Fitting a nanobody to an ArsR-family regulator

The site on this target, an ArsR-family DNA-binding transcriptional regulator from Rhodobacterales, posed a problem of mixed chemistry. Greasy side chains lay among charged and polar ones on a largely helical surface, and burying a polar group without a partner costs energy. All structures and outcomes described here came from computation, and none was measured in a laboratory.

Target sequence: MTTRIDTAPEDTETDAVFAALAHTSRRRMLDHVRDTPGITVGALAAKFDTSRITVLNHLSVLTDAGLILSEKDGRTRKLFLNAAPMHAIQRRWIDAYGAYWAEQTLTLKDLAEAAFYSSNKDQTS

Starting nanobody: QVQLVESGGGLVQAGGSLRLSCAASGSDFRIRVFGWYRQAPGKQRELVAAINKYGFTDYADSVKGRFTLSRDNAKNTVYLQMNSLKPEDTAVYYCNVGMDEGYWGQGTQVTVSS

Folding the sequences together gives this model.
């Protein structure tokens, strides 16, 4: 019997976001969609010097990760950025790391204040 | 293993229409993009149209506005509606799934007479 990693659904979704972001072209695609909300698939593909198959596959990966939303408009498809998955990552790790860093800064502040207070006390005394 | 069955080719007069089908059977865990390619005698195979699992499409400039690619995910089948056909559309049309690991059909002949 093999040992399996028990992956919760939210961890699977998070893995998909990180995997989707781990490619230069996919990050550039997200930048274009952010900068031009409603960009068509054809207009986006024209910005890359890769095969159409490659662009469509990248878009599948980005859409699987929930990073792109689409709206069908006749024969075309308009693309929009979904920031929610990246916002969730920001809250879980970046904001939490910021809180950790803020706590370290307060500790250093307390130590500096204690040293100043002790030094000032010696000077007055 | 994936197997592809193309159908719908044939002989048609210029200005006419044909609808090609490509049905994929077997494991579909790697079917993200279907592509239609064509190859005329003495020419290199070229991409005509592609569609991903979300229905995102891209077309060769030579067929834009005339060809429409659609996908039925429940049947693992794609349809290429070819309208306003021209003699230069004459070729063997191949269905492909997967990028470089690609599964290919045997092809279906499309002949457009003037």
């Amino acid at each position: 019997m093999t040992t399996r990693i028990d992956t919760a659904p939210e961890d699977t979704e998070t893995d998909a976001v990180f995997a989707a972001l781990a490619h230069t072209s996919r990050r550039r695609m997200l930048d274009h969609v952010r900068d031009t909300p409603g960009i068509t698939v054809g207009a986006l593909a024209a910005k890359f010097d890769t095969s159409r198959i490659t662009v469509l596959n990248h878009l599948s990966v980005l859409t699987d990760a929930g990073l792109i939303l689409s709206e069908k408009d006749g024969r075309t498809r308009k693309l929009f950025l979904n920031a929610a998955p990246m916002h969730a990552i920001q809250r879980r790790w970046i904001d939490a790391y910021g809180a950790y860093w803020a706590e370290q800064t307060l500790t250093l502040k307390d130590l500096a204040e204690a040293a100043f207070y002790s030094s000032n006390k010696d000077q007055t005394s | 293993q994936v197997q592809l069955v193309e159908s719908g080719g044939g002989l048609v007069q210029a200005g006419g229409s044909l609808r090609l089908s490509c049905a994929a059977s077997g494991s579909d865990f790697r079917i993200r993009v279907f592509g239609w390619y064509r190859q005329a005698p003495g020419k290199q195979r070229e991409l005509v149209a592609a569609i991903n699992k979300y229905g995102f499409t891209d077309y060769a400039d030579s067929v834009k506005g005339r060809f429409t690619l659609s996908r039925d995910n429940a049947k693992n089948t794609v349809y290429l509606q070819m309208n306003s056909l021209k003699p230069e559309d004459t070729a063997v049309y191949y269905c492909n799934v997967g990028m470089d690991e690609g599964y290919w059909g045997q092809g279906t002949q499309v002949t457009v007479s003037s």

Residues are numbered sequentially along each chain, not by an antibody scheme. The binder's CDR2 loop supplied most of the starting contacts. Each step swapped binder residues in the best design so far.

Step 1 made R32->N in CDR1 and G55->E in CDR2. The arginine had only grazed target N57, S60, V61 and D64, and the glycine target R77. Together the swaps were predicted to improve binding, and both were kept. N32 hydrogen-bonded to target N57 and S60, while E55 formed a salt bridge with target R77. Either pairing could explain the gain.

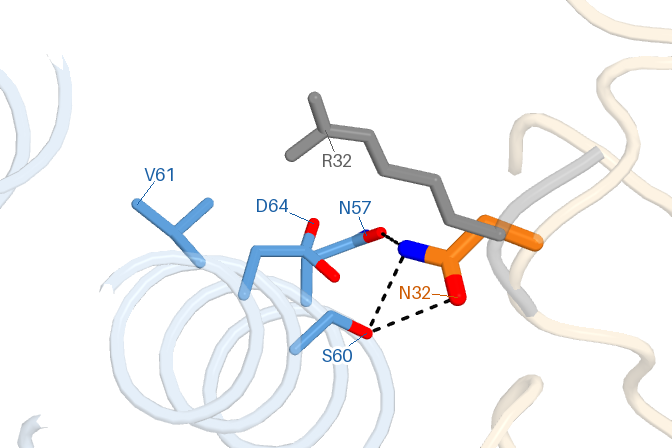
R32->N beside target N57, S60, V61 and D64, with the old side chain gray, the new one orange and target residues blue. Only one of the repeated predictions is pictured each time, with dashes for its possible hydrogen bonds; the discussion ignores those that don't recur across predictions.

Step 2 tried I51->L at a CDR2 position that brushed target L56. This was predicted to impair binding. Leucine made the same faint contact, so the interface offered no explanation.

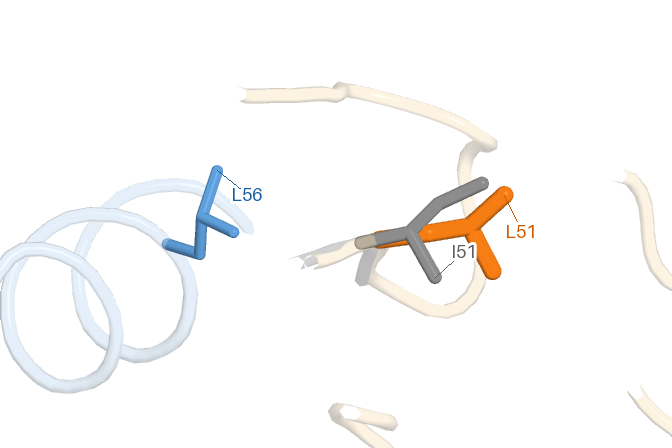
I51->L near target L56.

Step 3 paired N52->T with T57->W in CDR2. The asparagine had rested against target L56 and hydrogen-bonded to its backbone, while the threonine had skimmed target V41 and L56. Predicted binding was greatly impaired. T52 kept the packing but not the hydrogen bond, and W57 made only light contacts. The missing bond may have mattered, although binder N32 also lost its bond to target N57.

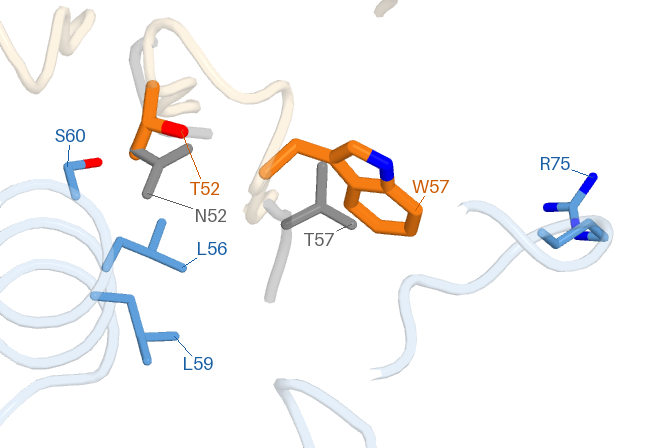
N52->T and T57->W with target L56, L59, S60 and R75.

Step 4 introduced A50->M in CDR2, where alanine lightly touched target I53 and L56. The swap was predicted to impair binding severely. Methionine packed against target I53, but binder N52 stopped packing on target L56, suggesting that the added bulk disturbed the neighboring fit.

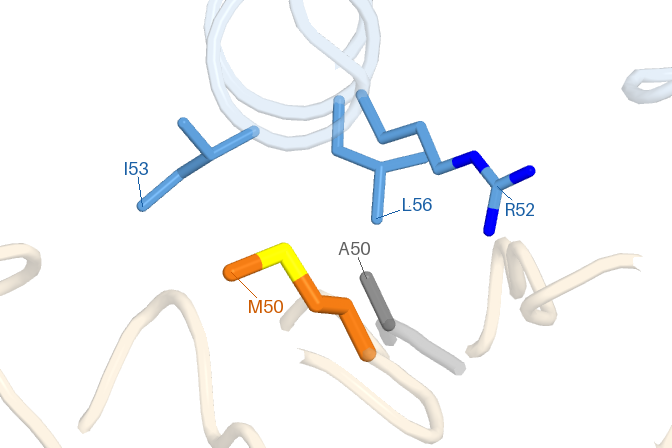
A50->M beside target R52, I53 and L56.

Step 5 combined I51->F and Y54->T in CDR2. The isoleucine had hardly met target L56, whereas the tyrosine had lain across target S60, T63 and D64, hydrogen-bonding to the last. The pair was predicted to impair binding greatly, and the binder could not be placed reliably. Losing the ring was a plausible cause, but its effect could not be separated from the other swap.

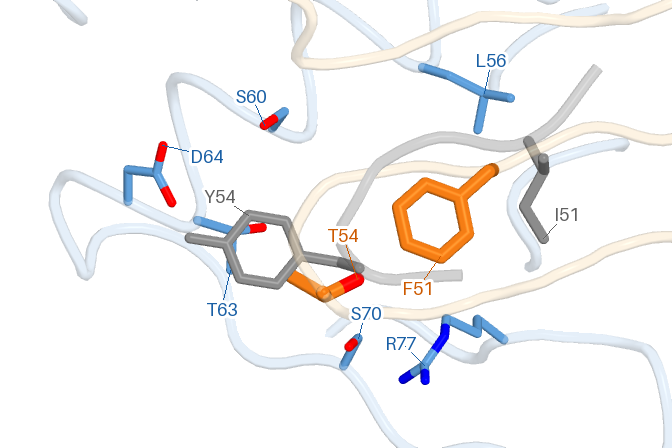
Y54->T and I51->F with target L56, S60, T63, D64, S70 and R77.

Step 6 made N52->M alone, replacing the asparagine bonded to the backbone of target L56. A large impairment of binding was predicted, and no trustworthy complex emerged. Methionine has no side-chain donor for that bond, so this result and step 3 both suggested a need for the amide's particular reach and geometry.

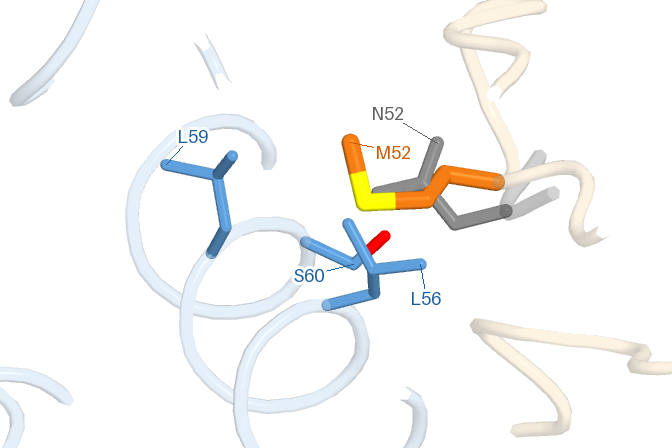
N52->M near target L56, L59 and S60.

Step 7 tested K53->T in CDR2, where lysine formed a salt bridge with target D64. It was predicted to impair binding. Threonine merely brushed target S60, and contacts gained elsewhere apparently did not make up for the lost charge pair.

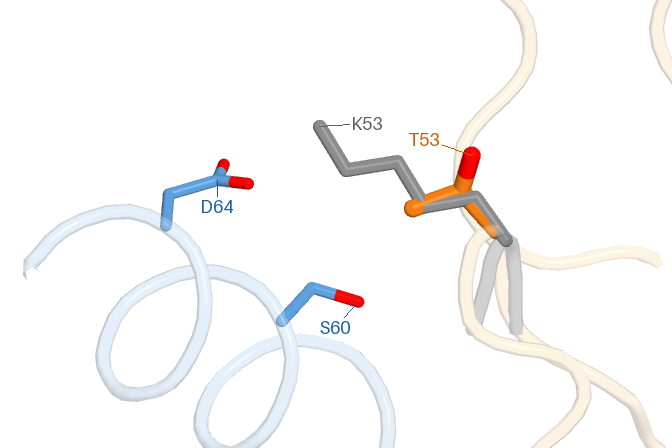
K53->T beside target S60 and D64.

Step 8 joined Y54->W with F56->L in CDR2. The tyrosine had covered target S60, T63 and D64, and the phenylalanine target V41, L59, S70, R77 and L79. Predicted binding was essentially unchanged, and neither swap was kept. Tryptophan reproduced the tyrosine's packing and hydrogen bond, and leucine retained every partner except target S70. Both seemed adequate substitutes.

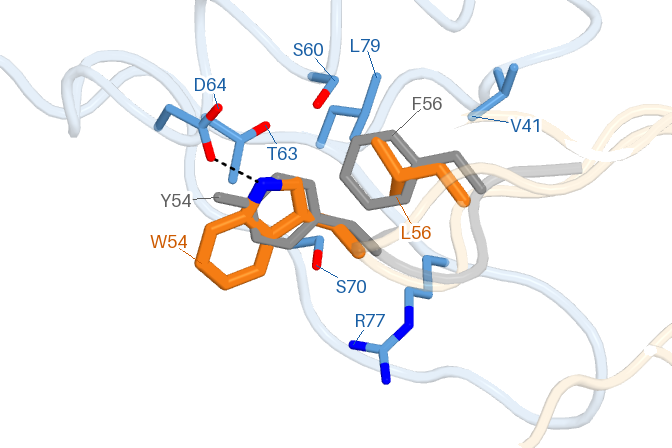
F56->L and Y54->W with target V41, S60, T63, D64, S70, R77 and L79.

Step 9 made A50->I and I51->G. Both old residues had grazed target L56, and the alanine also target I53. The combination was predicted to impair binding. I50 packed against target R52, I53 and L56, but binder framework residue L47 lost its packing on target I53. Crowding could have been responsible, as could a backbone loosened by glycine.

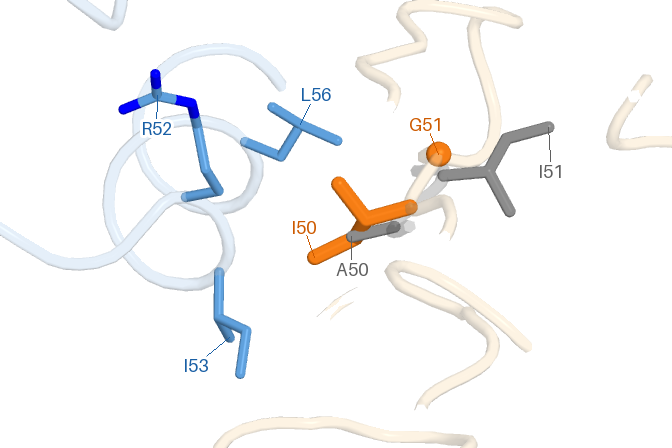
A50->I and I51->G near target R52, I53 and L56.

Step 10 brought F56->G and Y59->F into CDR2. The phenylalanine had covered the patch around target V41, L59 and L79, while the tyrosine had just reached target R52. These swaps were predicted to impair binding sharply, leaving the binder's position uncertain. Stripping the side chain from a hydrophobic contact was the likelier cause, though it was not tested alone.

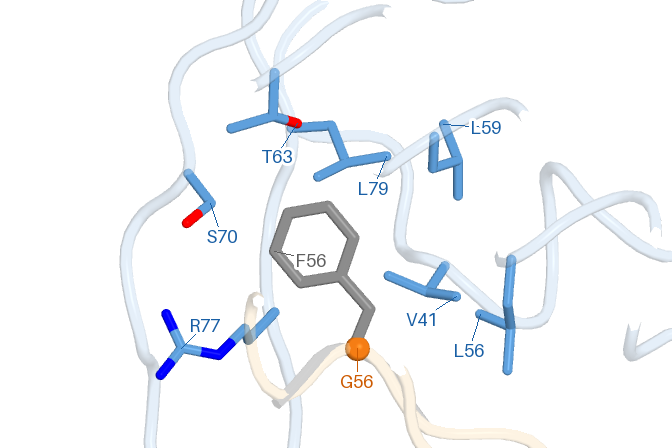
F56->G, laid onto the earlier design's pose, with target residues including V41, L59 and L79.

Step 11 coupled F56->M with M99->G in CDR3. The phenylalanine had occupied that same patch, and the old methionine had leaned on target I53. The pair was predicted to improve binding and was carried forward. M56 packed on just the nonpolar target V41, L59 and L79, while G99 scarcely touched the target. Binder N52 gained a hydrogen bond to target S60, and the backbone of binder Y54 one to target R77. The loop may have settled better, but those bonds had also appeared in step 4, and neither swap could be credited alone.

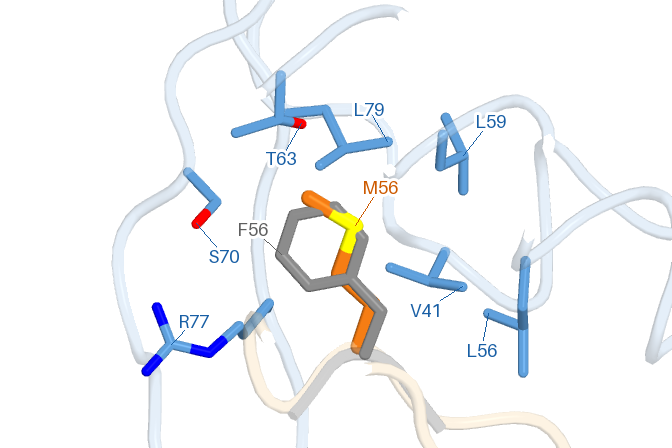
F56->M among target V41, L56, L59, T63, S70, R77 and L79.

Step 12 made D58->L in CDR2, where aspartate packed on target R52 and formed a salt bridge with it. Predicted binding improved, and the swap was kept. Leucine still lay against target R52 and also reached target V41, A45, V55 and L56. Burying this nonpolar surface was probably worth more than the charge pair.

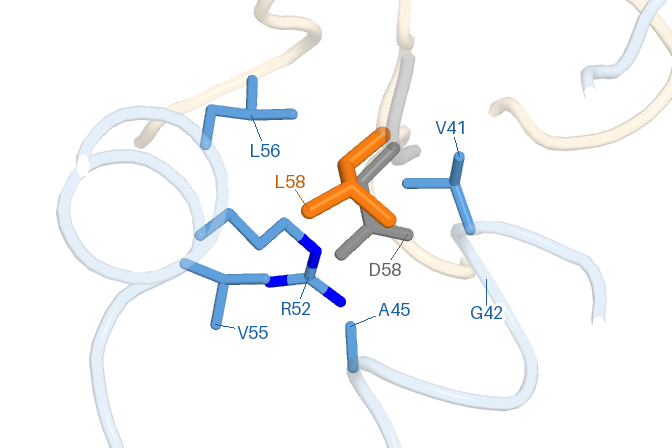
D58->L with target V41, G42, A45, R52, V55 and L56.

Step 13 tried V33->F in CDR1, where valine sat against target I53 and L56. It was predicted to impair binding greatly. Phenylalanine only skimmed target I53 and N57, and binder N52 lost its bond to target S60. The ring was probably too large for the space.

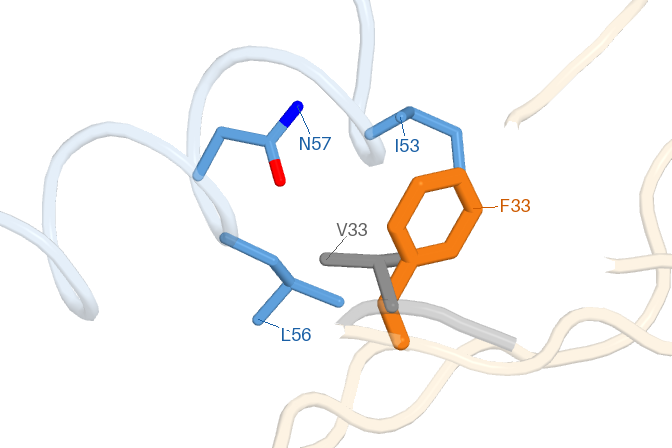
V33->F beside target I53, L56 and N57.

Step 14 introduced I51->N, again at the position brushing target L56. Binding was predicted to stay about level, and isoleucine remained. Asparagine touched the target just as lightly. Binder E55 lost its salt bridge, hinting that this pairing was dispensable.

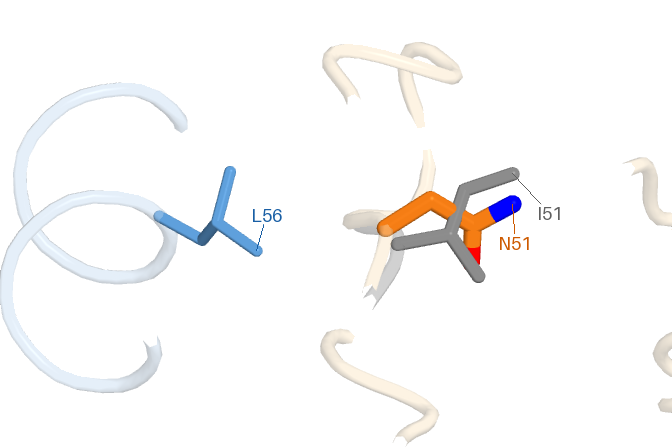
I51->N near target L56.

Step 15 combined Y54->S and M56->Y. The old tyrosine had spanned target S60, T63 and D64, and the methionine target V41, L59 and L79. The prediction was for heavily impaired binding. S54 retained only its backbone bond to target R77, and binder Y59 lost a backbone bond to target R52. Y56 packed broadly and hydrogen-bonded to target T63. As in step 5, the missing ring at binder position 54 was a likely but unisolated cause.

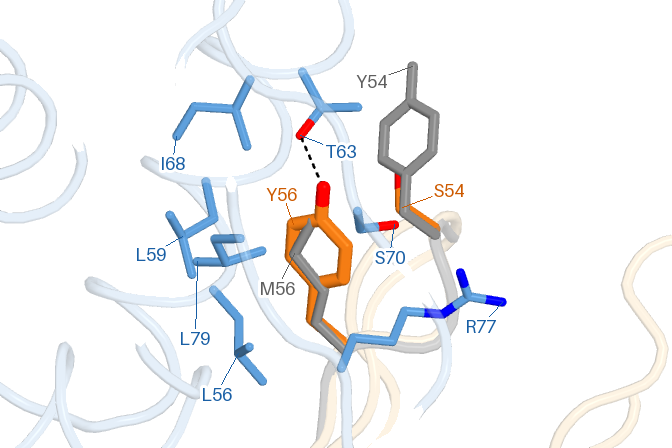
M56->Y and Y54->S with target residues including L59, T63, S70, R77 and L79.

Step 16 tested T57->P, where threonine grazed target V41, L56 and R75. The swap was predicted to leave binding much the same and was not kept. Proline packed on target T76 and the binder gained contacts with target R75, but binder Y54 lost its backbone bond to target R77. These changes may have cancelled.

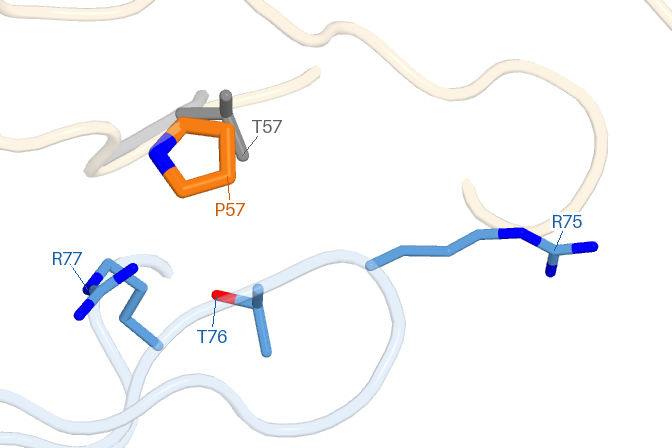
T57->P beside target R75, T76 and R77.

The best design overall came from step 12 and carried R32->N, G55->E, F56->M, D58->L and M99->G. It was predicted to bind far better than the starting nanobody, with a confidently modelled interface.

Final sequence: QVQLVESGGGLVQAGGSLRLSCAASGSDFRINVFGWYRQAPGKQRELVAAINKYEMTLYADSVKGRFTLSRDNAKNTVYLQMNSLKPEDTAVYYCNVGGDEGYWGQGTQVTVSS

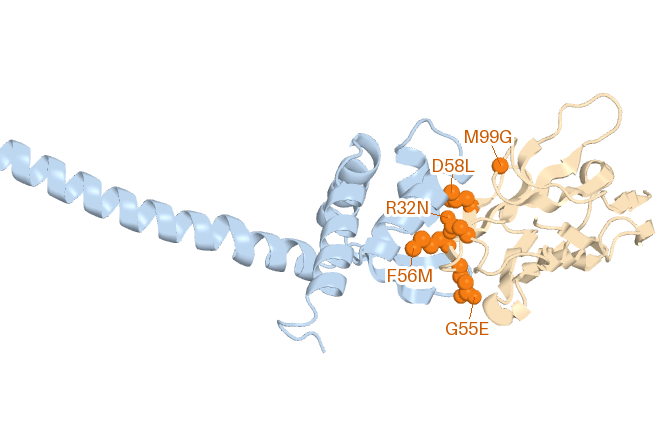
The final complex, with the target pale blue, the binder pale orange and side chains that differ from the start as orange spheres.

The predictions favored a binder whose CDR2 covered the target's nonpolar patches, with leucine at 58 and a sizeable hydrophobic residue such as methionine at 56. Along the polar side of the target helix, they favored asparagine at binder position 52, lysine at 53 and a hydrogen-bonding aromatic ring at 54, the last two facing target D64. Binder V33 and L47 added packing around target I53, while binder N32 and E55, tested only together, supplied polar partners. The predictions argued against extra bulk at binder positions 33 and 50, against replacing binder N52 or K53 and, on the evidence of paired swaps, against very small residues at binder positions 54 and 56.